# Editing a minibinder against an Actinomycetes NTF2 family protein

The target is a nuclear transport factor 2 (NTF2) family protein from Actinomycetes.

Target sequence: MPTSASDPTRSSAEQVAAFCAALSAGRAADAQVLLAPHVTWWVGGSVPGLSGTREGLEVCDLIENVLAASTDGCLRFTPRSWTVQGSRVALEALVEAELQTGRQYRNEYHFAFTVEQQRITSVRAYLDTEHLRETFAGQEPHTY

Starting binder: LTEEDRRLLETRAEMMGAAAKRARRKGEDFSEQKEARFAKYARDFPGMTDEDLAAFRRRVEELE

Predicted structure:
């Protein structure tokens, strides 16, 4: 991961790394303050209830719900590769959690972030949608 | 409230303001959703006083 000098502004990659670290530590608030007010978060595919675009407060809800679904409250990121050009950060990462249902979530992602004025303004998440469906959506009878 | 809580609440106020502006442009009523969010945040932030909640409401209205 790129680093920068001690300066009140961080690079785009540093902001994304902080976001991922916050989720890995189960610190929803630390992740959420890095989001712009009009942030969009797109999850690829056509998985009912899971895929599609969320905006603003819905993104905060997504973060809270995903962390709550994990037994230790964490969504663990293992970065694989970074591609950075200006405000754009592409991150390939392994994302893992042990879910409350007992299922193991272990998915290889390609994230495309945009960071403007020190805040994440958009996220596009490409992933294995069958794994997402099987681990999250396939547990509907356990949600009540 | 901790300093971290105050930062998060400011981010939430910004997002609620943006959502309210969006609803107004579409001719939609945001009021019910807004009240549900205030109730949620009163529950979610330990140490939130009535005064803190009132200040938060005012901040959201300033950003609408």

Nothing here comes from a binding experiment: all structures and outcomes are computed.

## Helix 1 around target P37

Step 1 makes E14D in the starting binder, our first template (the best design so far, against which each step is judged). E14, in helix 1, lies against target P37 and forms a salt bridge with target R119. Per the model, E14D probably lowers affinity. D14 keeps the P37 contact but loses the bridge, likely because aspartate is one methylene shorter.

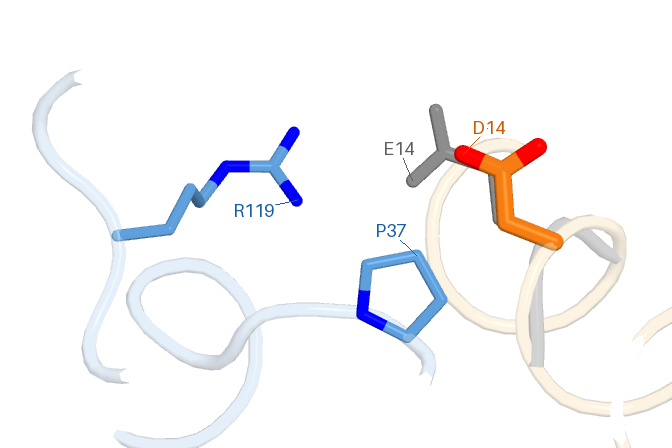
E14D beside target P37 and R119, with the old side chain in gray, the new one in orange and target residues in blue. Throughout, dashed lines are the polar contacts of just the one model drawn; some don't hold up in repeat predictions, and the text doesn't count them.

Step 2 combines A18G and K40I. A18 nestles against target P37 and H38, while K40, in helix 2, pairs with target E64. With these edits, predicted binding comes out much weaker than for the template, and the model cannot place the binder reliably. Glycine removes a packing methyl and tends to loosen helices, and isoleucine cannot form a salt bridge, so either could be responsible.

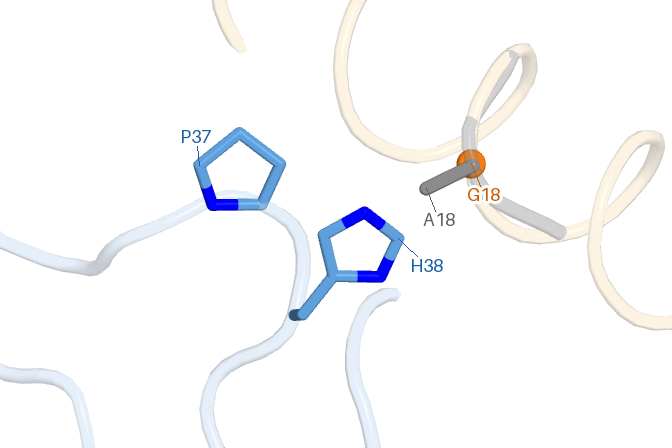
A18G with target P37 and H38.

Step 3 tries E14F, replacing the glutamate that touches target P37 and R119. The variant and the template are predicted to bind about equally, so E14 stays. The ring contacts target M1 and P37. Nearby, binder R7 picks up target A29 and D30, E4 leaves target R27 and D30, and L8 trades target V33 for A28. These shifts may offset the lost R119 bridge.

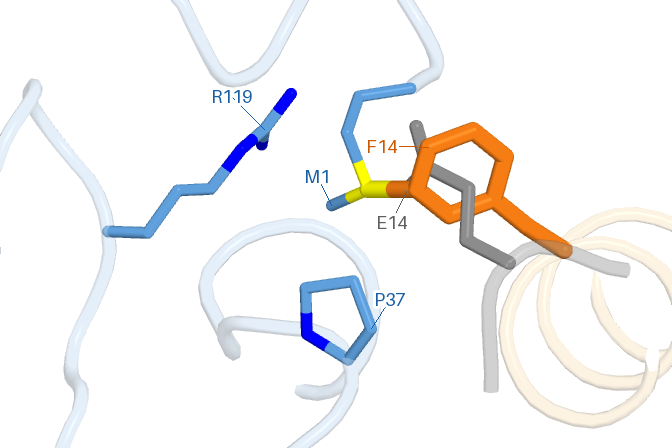
E14F with target M1, P37 and R119.

## Helix 2 and the hydrophobic center

Step 4 brings E4A, K21R and R37Y. E4 pairs with target R27 but sits near the like-charged D30, K21 has no stable partner, and R37 lies on target L57 while bridging to D61. In the prediction, this variant outperforms the template and takes its place. A4 makes no lasting contact, R21 grazes target H38, and Y37 rests on L57 and hydrogen-bonds to D61. Tyrosine plausibly suits a greasy spot beside an acid, and A4 removes a repulsion, but no edit can be credited individually.

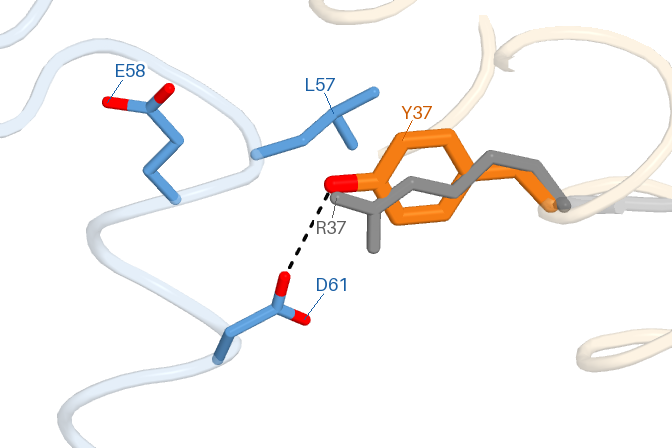
R37Y with target L57, E58 and D61.

Step 5 pairs L8G with R12E. L8 covers target A29 and V33, and R12 hydrogen-bonds to target Q32 and bridges to E64. The variant's computed affinity falls far behind the template's, with no trustworthy binding pose. Stripping away a hydrophobic side chain and pointing an acid toward E64 could each do damage.

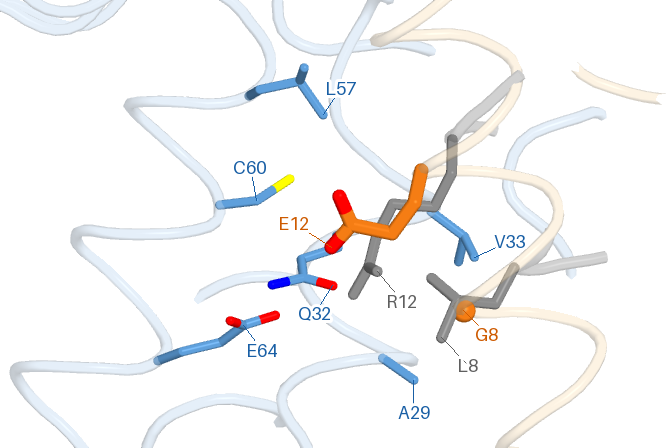
R12E and L8G with target A29, Q32, V33 and E64.

Step 6 makes M15A and K40F. M15 fills a patch formed by target L35, P37, G56, L57 and C60, and K40 pairs with target E64. The predicted effect on binding is strongly detrimental, and again no dependable pose emerges. Alanine would leave the central patch largely empty, though the lost lysine may matter too.

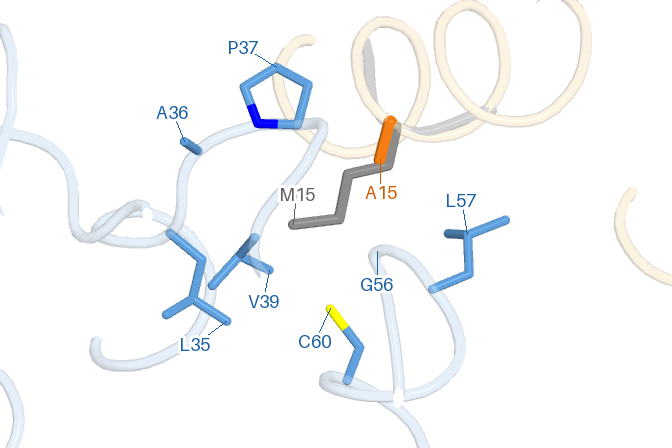
M15A, laid onto the earlier design's pose, with target L35, P37, G56, L57 and C60.

## Position 12 and the back of the binder

Step 7 combines R12Q and D52E. R12 engages target Q32 and E64, whereas D52, in helix 3, has no regular contact with the target. Per the model, the pair probably boosts affinity, so it enters the template. Q12 keeps the Q32 hydrogen bond without the salt bridge, and E52 stays off the interface. Target Y144 now meets binder Y37 and K40, and its backbone hydrogen-bonds to binder Q33. That extra surface may explain the gain, but the two edits are not separated.

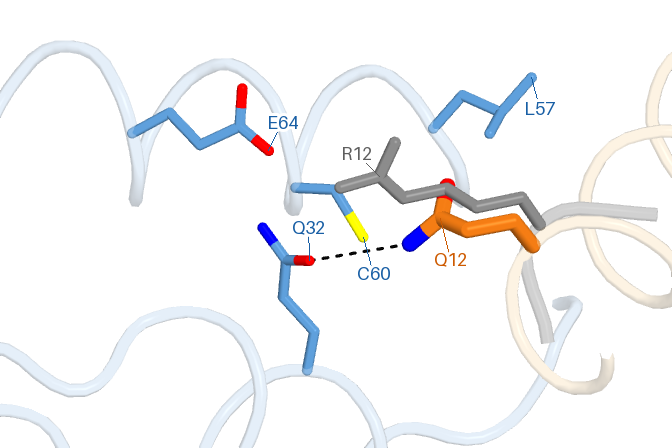
R12Q with target Q32, L57, C60 and E64.

Step 8 is G47A, at a loop position with no persistent target contact. With this edit, modelled binding comes out stronger, and A47 is carried forward. It makes no persistent contact either, so the interface offers no explanation. Alanine may simply stiffen the loop.

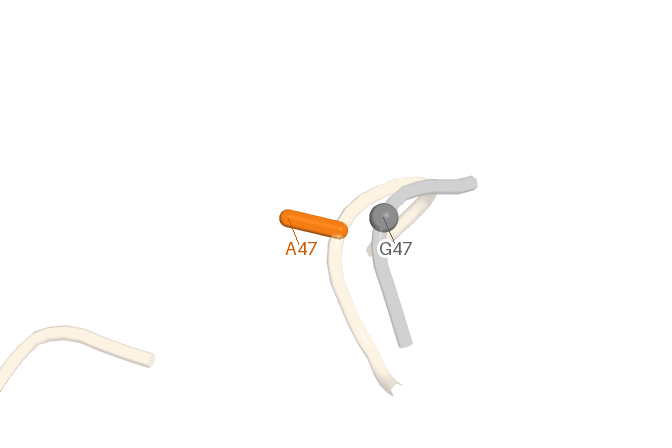
G47A, with no target residue close enough to be drawn.

## The central patch and its polar rim

Step 9 tries E14Y at the glutamate lying against target P37 and R119. The variant is predicted to bind far more weakly than the template. Y14 still touches P37, but the R119 bridge goes, binder Q12 loses its hydrogen bond to target Q32, and binder D44 approaches the like-charged target E64. Unlike with F14 in the starting design, no helpful contacts appear to compensate.

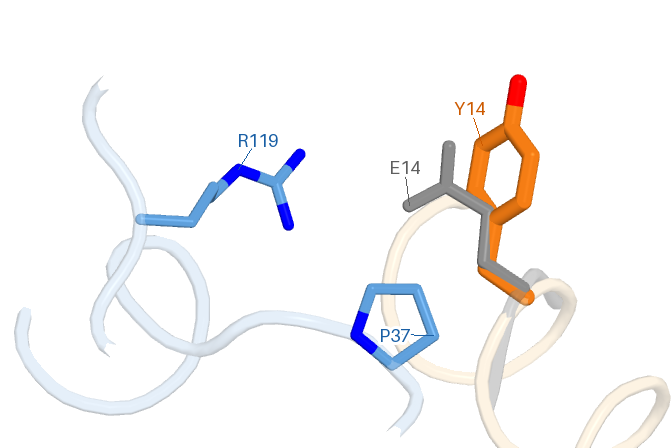
E14Y with target P37 and R119.

Step 10 makes M15F and Y37R. M15 occupies the central patch, and Y37 touches target L57, D61 and Y144, hydrogen-bonding to D61. This binder underperforms the template in the model. F15 covers the same patch plus target A36, R37 keeps L57 and bridges to D61 but lacks Y144, and binder A19 and F30 reach L57. Added contacts evidently need not help. A rigid ring may fit less well than methionine, or the loss of tyrosine may be the cost.

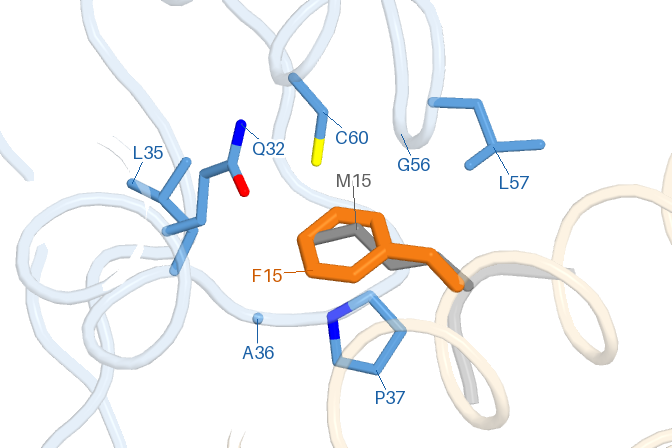
M15F with target L35, A36, P37, G56, L57 and C60.

Step 11 is E14Q, again at the partner of target P37 and R119. Its predicted affinity comes out well behind the template's. Q14 keeps P37 but cannot form the salt bridge, and binder A18 slips off P37. Since glutamine is nearly the same shape as glutamate, the charge seems to matter when nothing makes up for its loss.

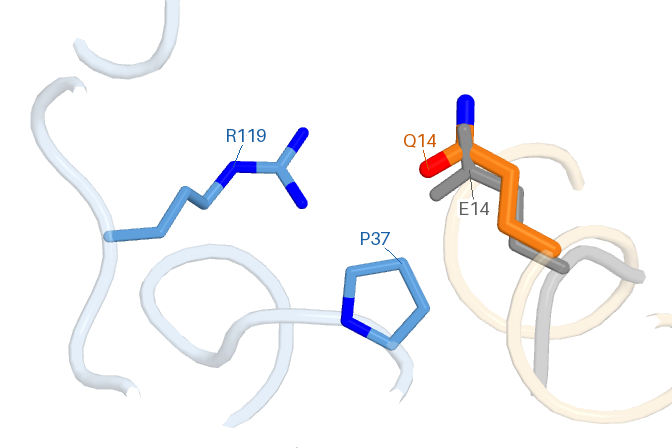
E14Q with target P37 and R119.

Step 12 is Q12K, where the glutamine hydrogen-bonds to target Q32. The computed effect on binding is favorable, and K12 joins the template. Lysine keeps that bond and restores the bridge to target E64. Binder L8 also gains Q32, although binder D44 sits close to E64. Satisfying both partners probably explains the edge over glutamine. Arginine reached both as well, and is never compared directly with lysine.

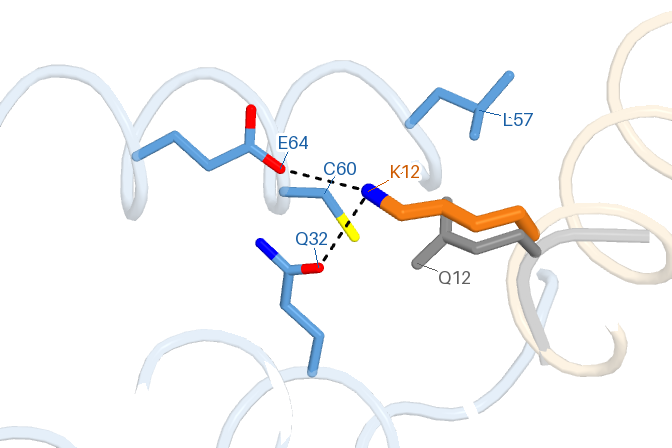
Q12K with target Q32, L57, C60 and E64.

## Along the length of helix 1

Step 13 combines L8H, E14D and Y41P. L8 sits on target A29, Q32 and V33, E14 on target P37 and R119, and Y41, in helix 2, only brushes target L57. Per the model, the set probably lowers affinity sharply. H8 keeps A29 and V33 and hydrogen-bonds to Q32, D14 loses R119, and P41 has no steady partner. Binder K12 gains target C60, but A18 leaves P37, and Y37 loses both L57 and its hydrogen bond to D61. Proline likely distorts helix 2, adding to the cost already seen for D14.

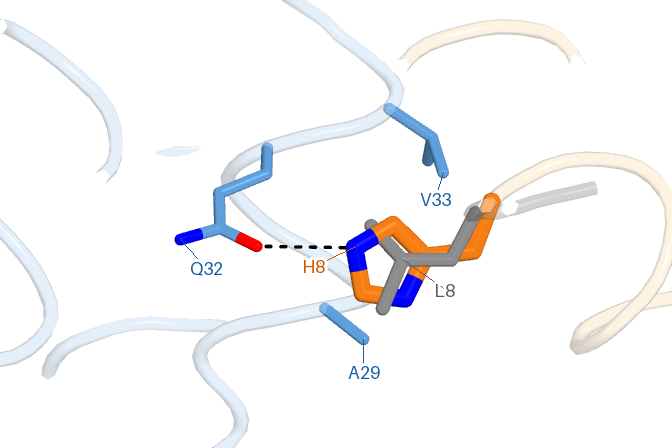
L8H with target A29, Q32 and V33.

Step 14 is R22E, reversing the charge of a residue that lies against target E55 and forms a salt bridge with it. Predicted binding comes out about equal to the template's, and R22 is retained. E22 makes no stable contact. This bridge is probably peripheral and exposed to water, and so worth little.

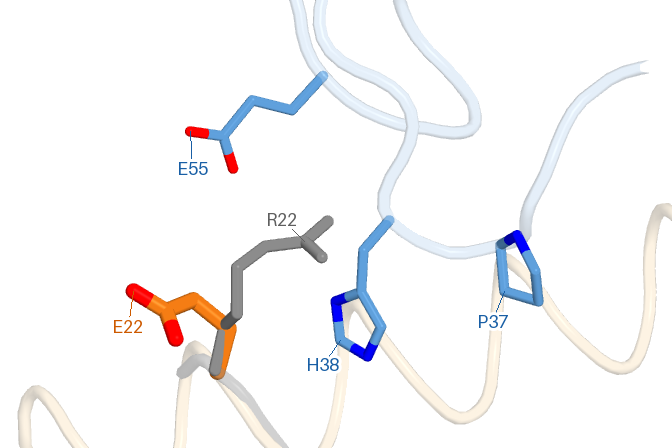
R22E with target P37, H38 and E55.

Step 15 pairs T11I with Y41R. T11 rests on target V33, and Y41 skims target L57. The variant is expected to bind much more weakly than the template. I11 only grazes target Q32, V33, L35 and R119, R41 still skims L57, and binder K12 gains L57. These contacts don't explain so large a drop. Isoleucine may crowd the interface, or Y41 may support the binder's own fold.

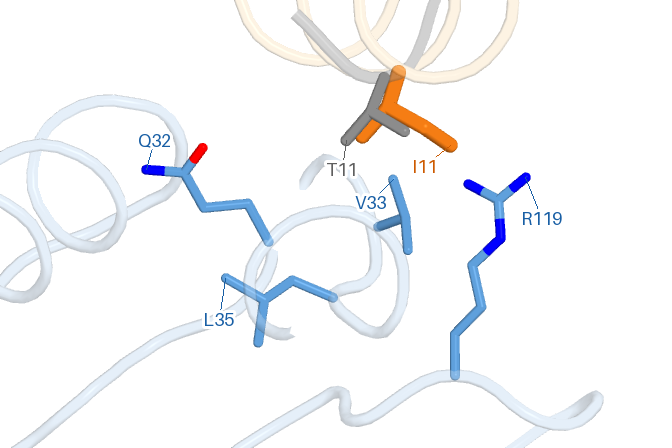
T11I with target Q32, V33, L35 and R119.

Step 16 makes E14F and M15L, replacing both the partner of target R119 and the occupant of the central patch. The modelled binder underperforms the template by a wide margin. It docks differently, with F14 taking over target L35, P37, G56, L57 and C60, and L15 displaced to Q32 and V33. Adjacent hydrophobic residues may compete for one patch, pulling the helix out of register.

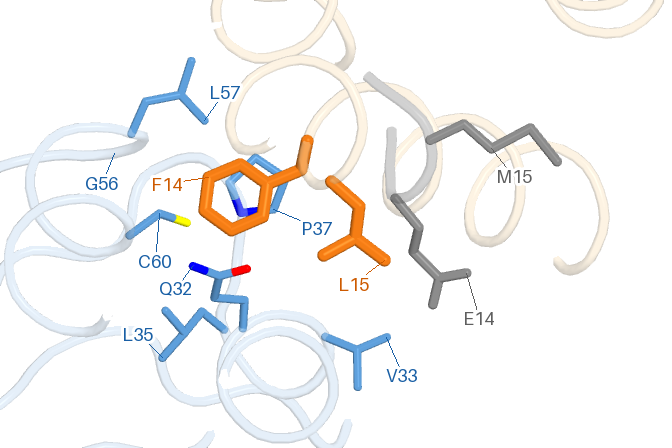
M15L and E14F, with the old binder laid onto the new pose, beside target Q32, V33, L35, P37, G56, L57 and C60.

Step 17 is L8E, at the leucine covering target A29, Q32 and V33. Its computed affinity comes out behind the template's. E8 holds on to A29 alone, while binder K12 gains target C60. A carboxylate is presumably a poor cover for this largely nonpolar surface.

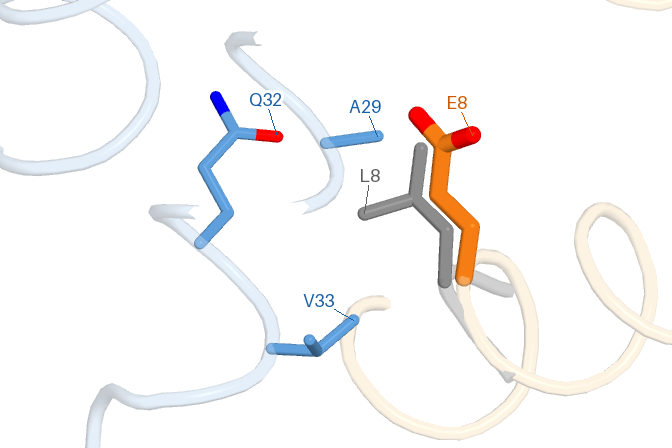
L8E with target A29, Q32 and V33.

Step 18 repeats E14Y, now alongside K12, removing the glutamate that meets target P37 and R119. The predicted effect is strongly detrimental, and this time no reliable pose is found. Lysine at position 12 apparently cannot make up for the change.

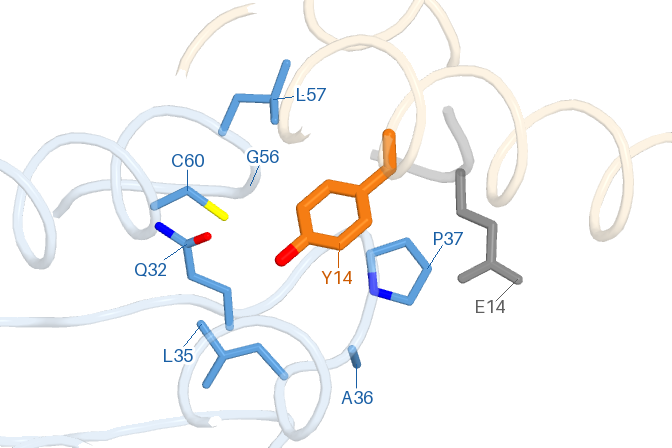
E14Y with target L35, P37, G56, L57 and C60.

## What the target wants from a binder

The best design is the template from step 12, which differs from the start by E4A, R12K, K21R, R37Y, G47A and D52E. It is predicted to bind far better than the starting binder, with a confidently modelled interface.

Final binder: LTEADRRLLETKAEMMGAAARRARRKGEDFSEQKEAYFAKYARDFPAMTDEELAAFRRRVEELE

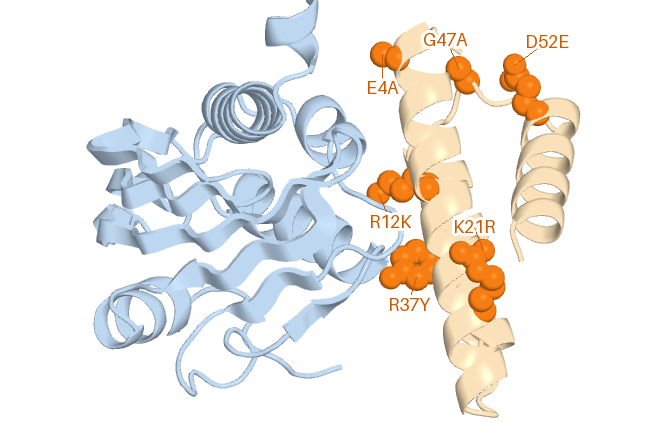
The whole final complex, with the target in pale blue, the binder in pale orange and side chains that differ from the start as orange spheres.

The predictions favor a hydrophobic stripe along binder helix 1. M15 fills the patch between target P37 and L57, M16 adds to L57, L8 and T11 cover V33, and the small A18 sits against P37. Methionine looks the safest choice at 15, though its replacements all came with other edits.

Around that stripe, they favor glutamate at 14 to reach target R119 and lysine at 12 to serve target Q32 and E64. On helix 2, the preferred designs have tyrosine at 37 for target L57 and D61 and lysine at 40 for E64, although neither position was tested alone. Alanine is favored in the loop at 47, and the charge at 22 matters little.

The predictions argue against an acid at 8 and against aspartate, glutamine or tyrosine at 14, where phenylalanine only broke even in the starting design. More tentatively, avoid glycine or proline in the contacting helices, an acid at 12, and neighboring hydrophobic residues at 14 and 15 that could shift the pose.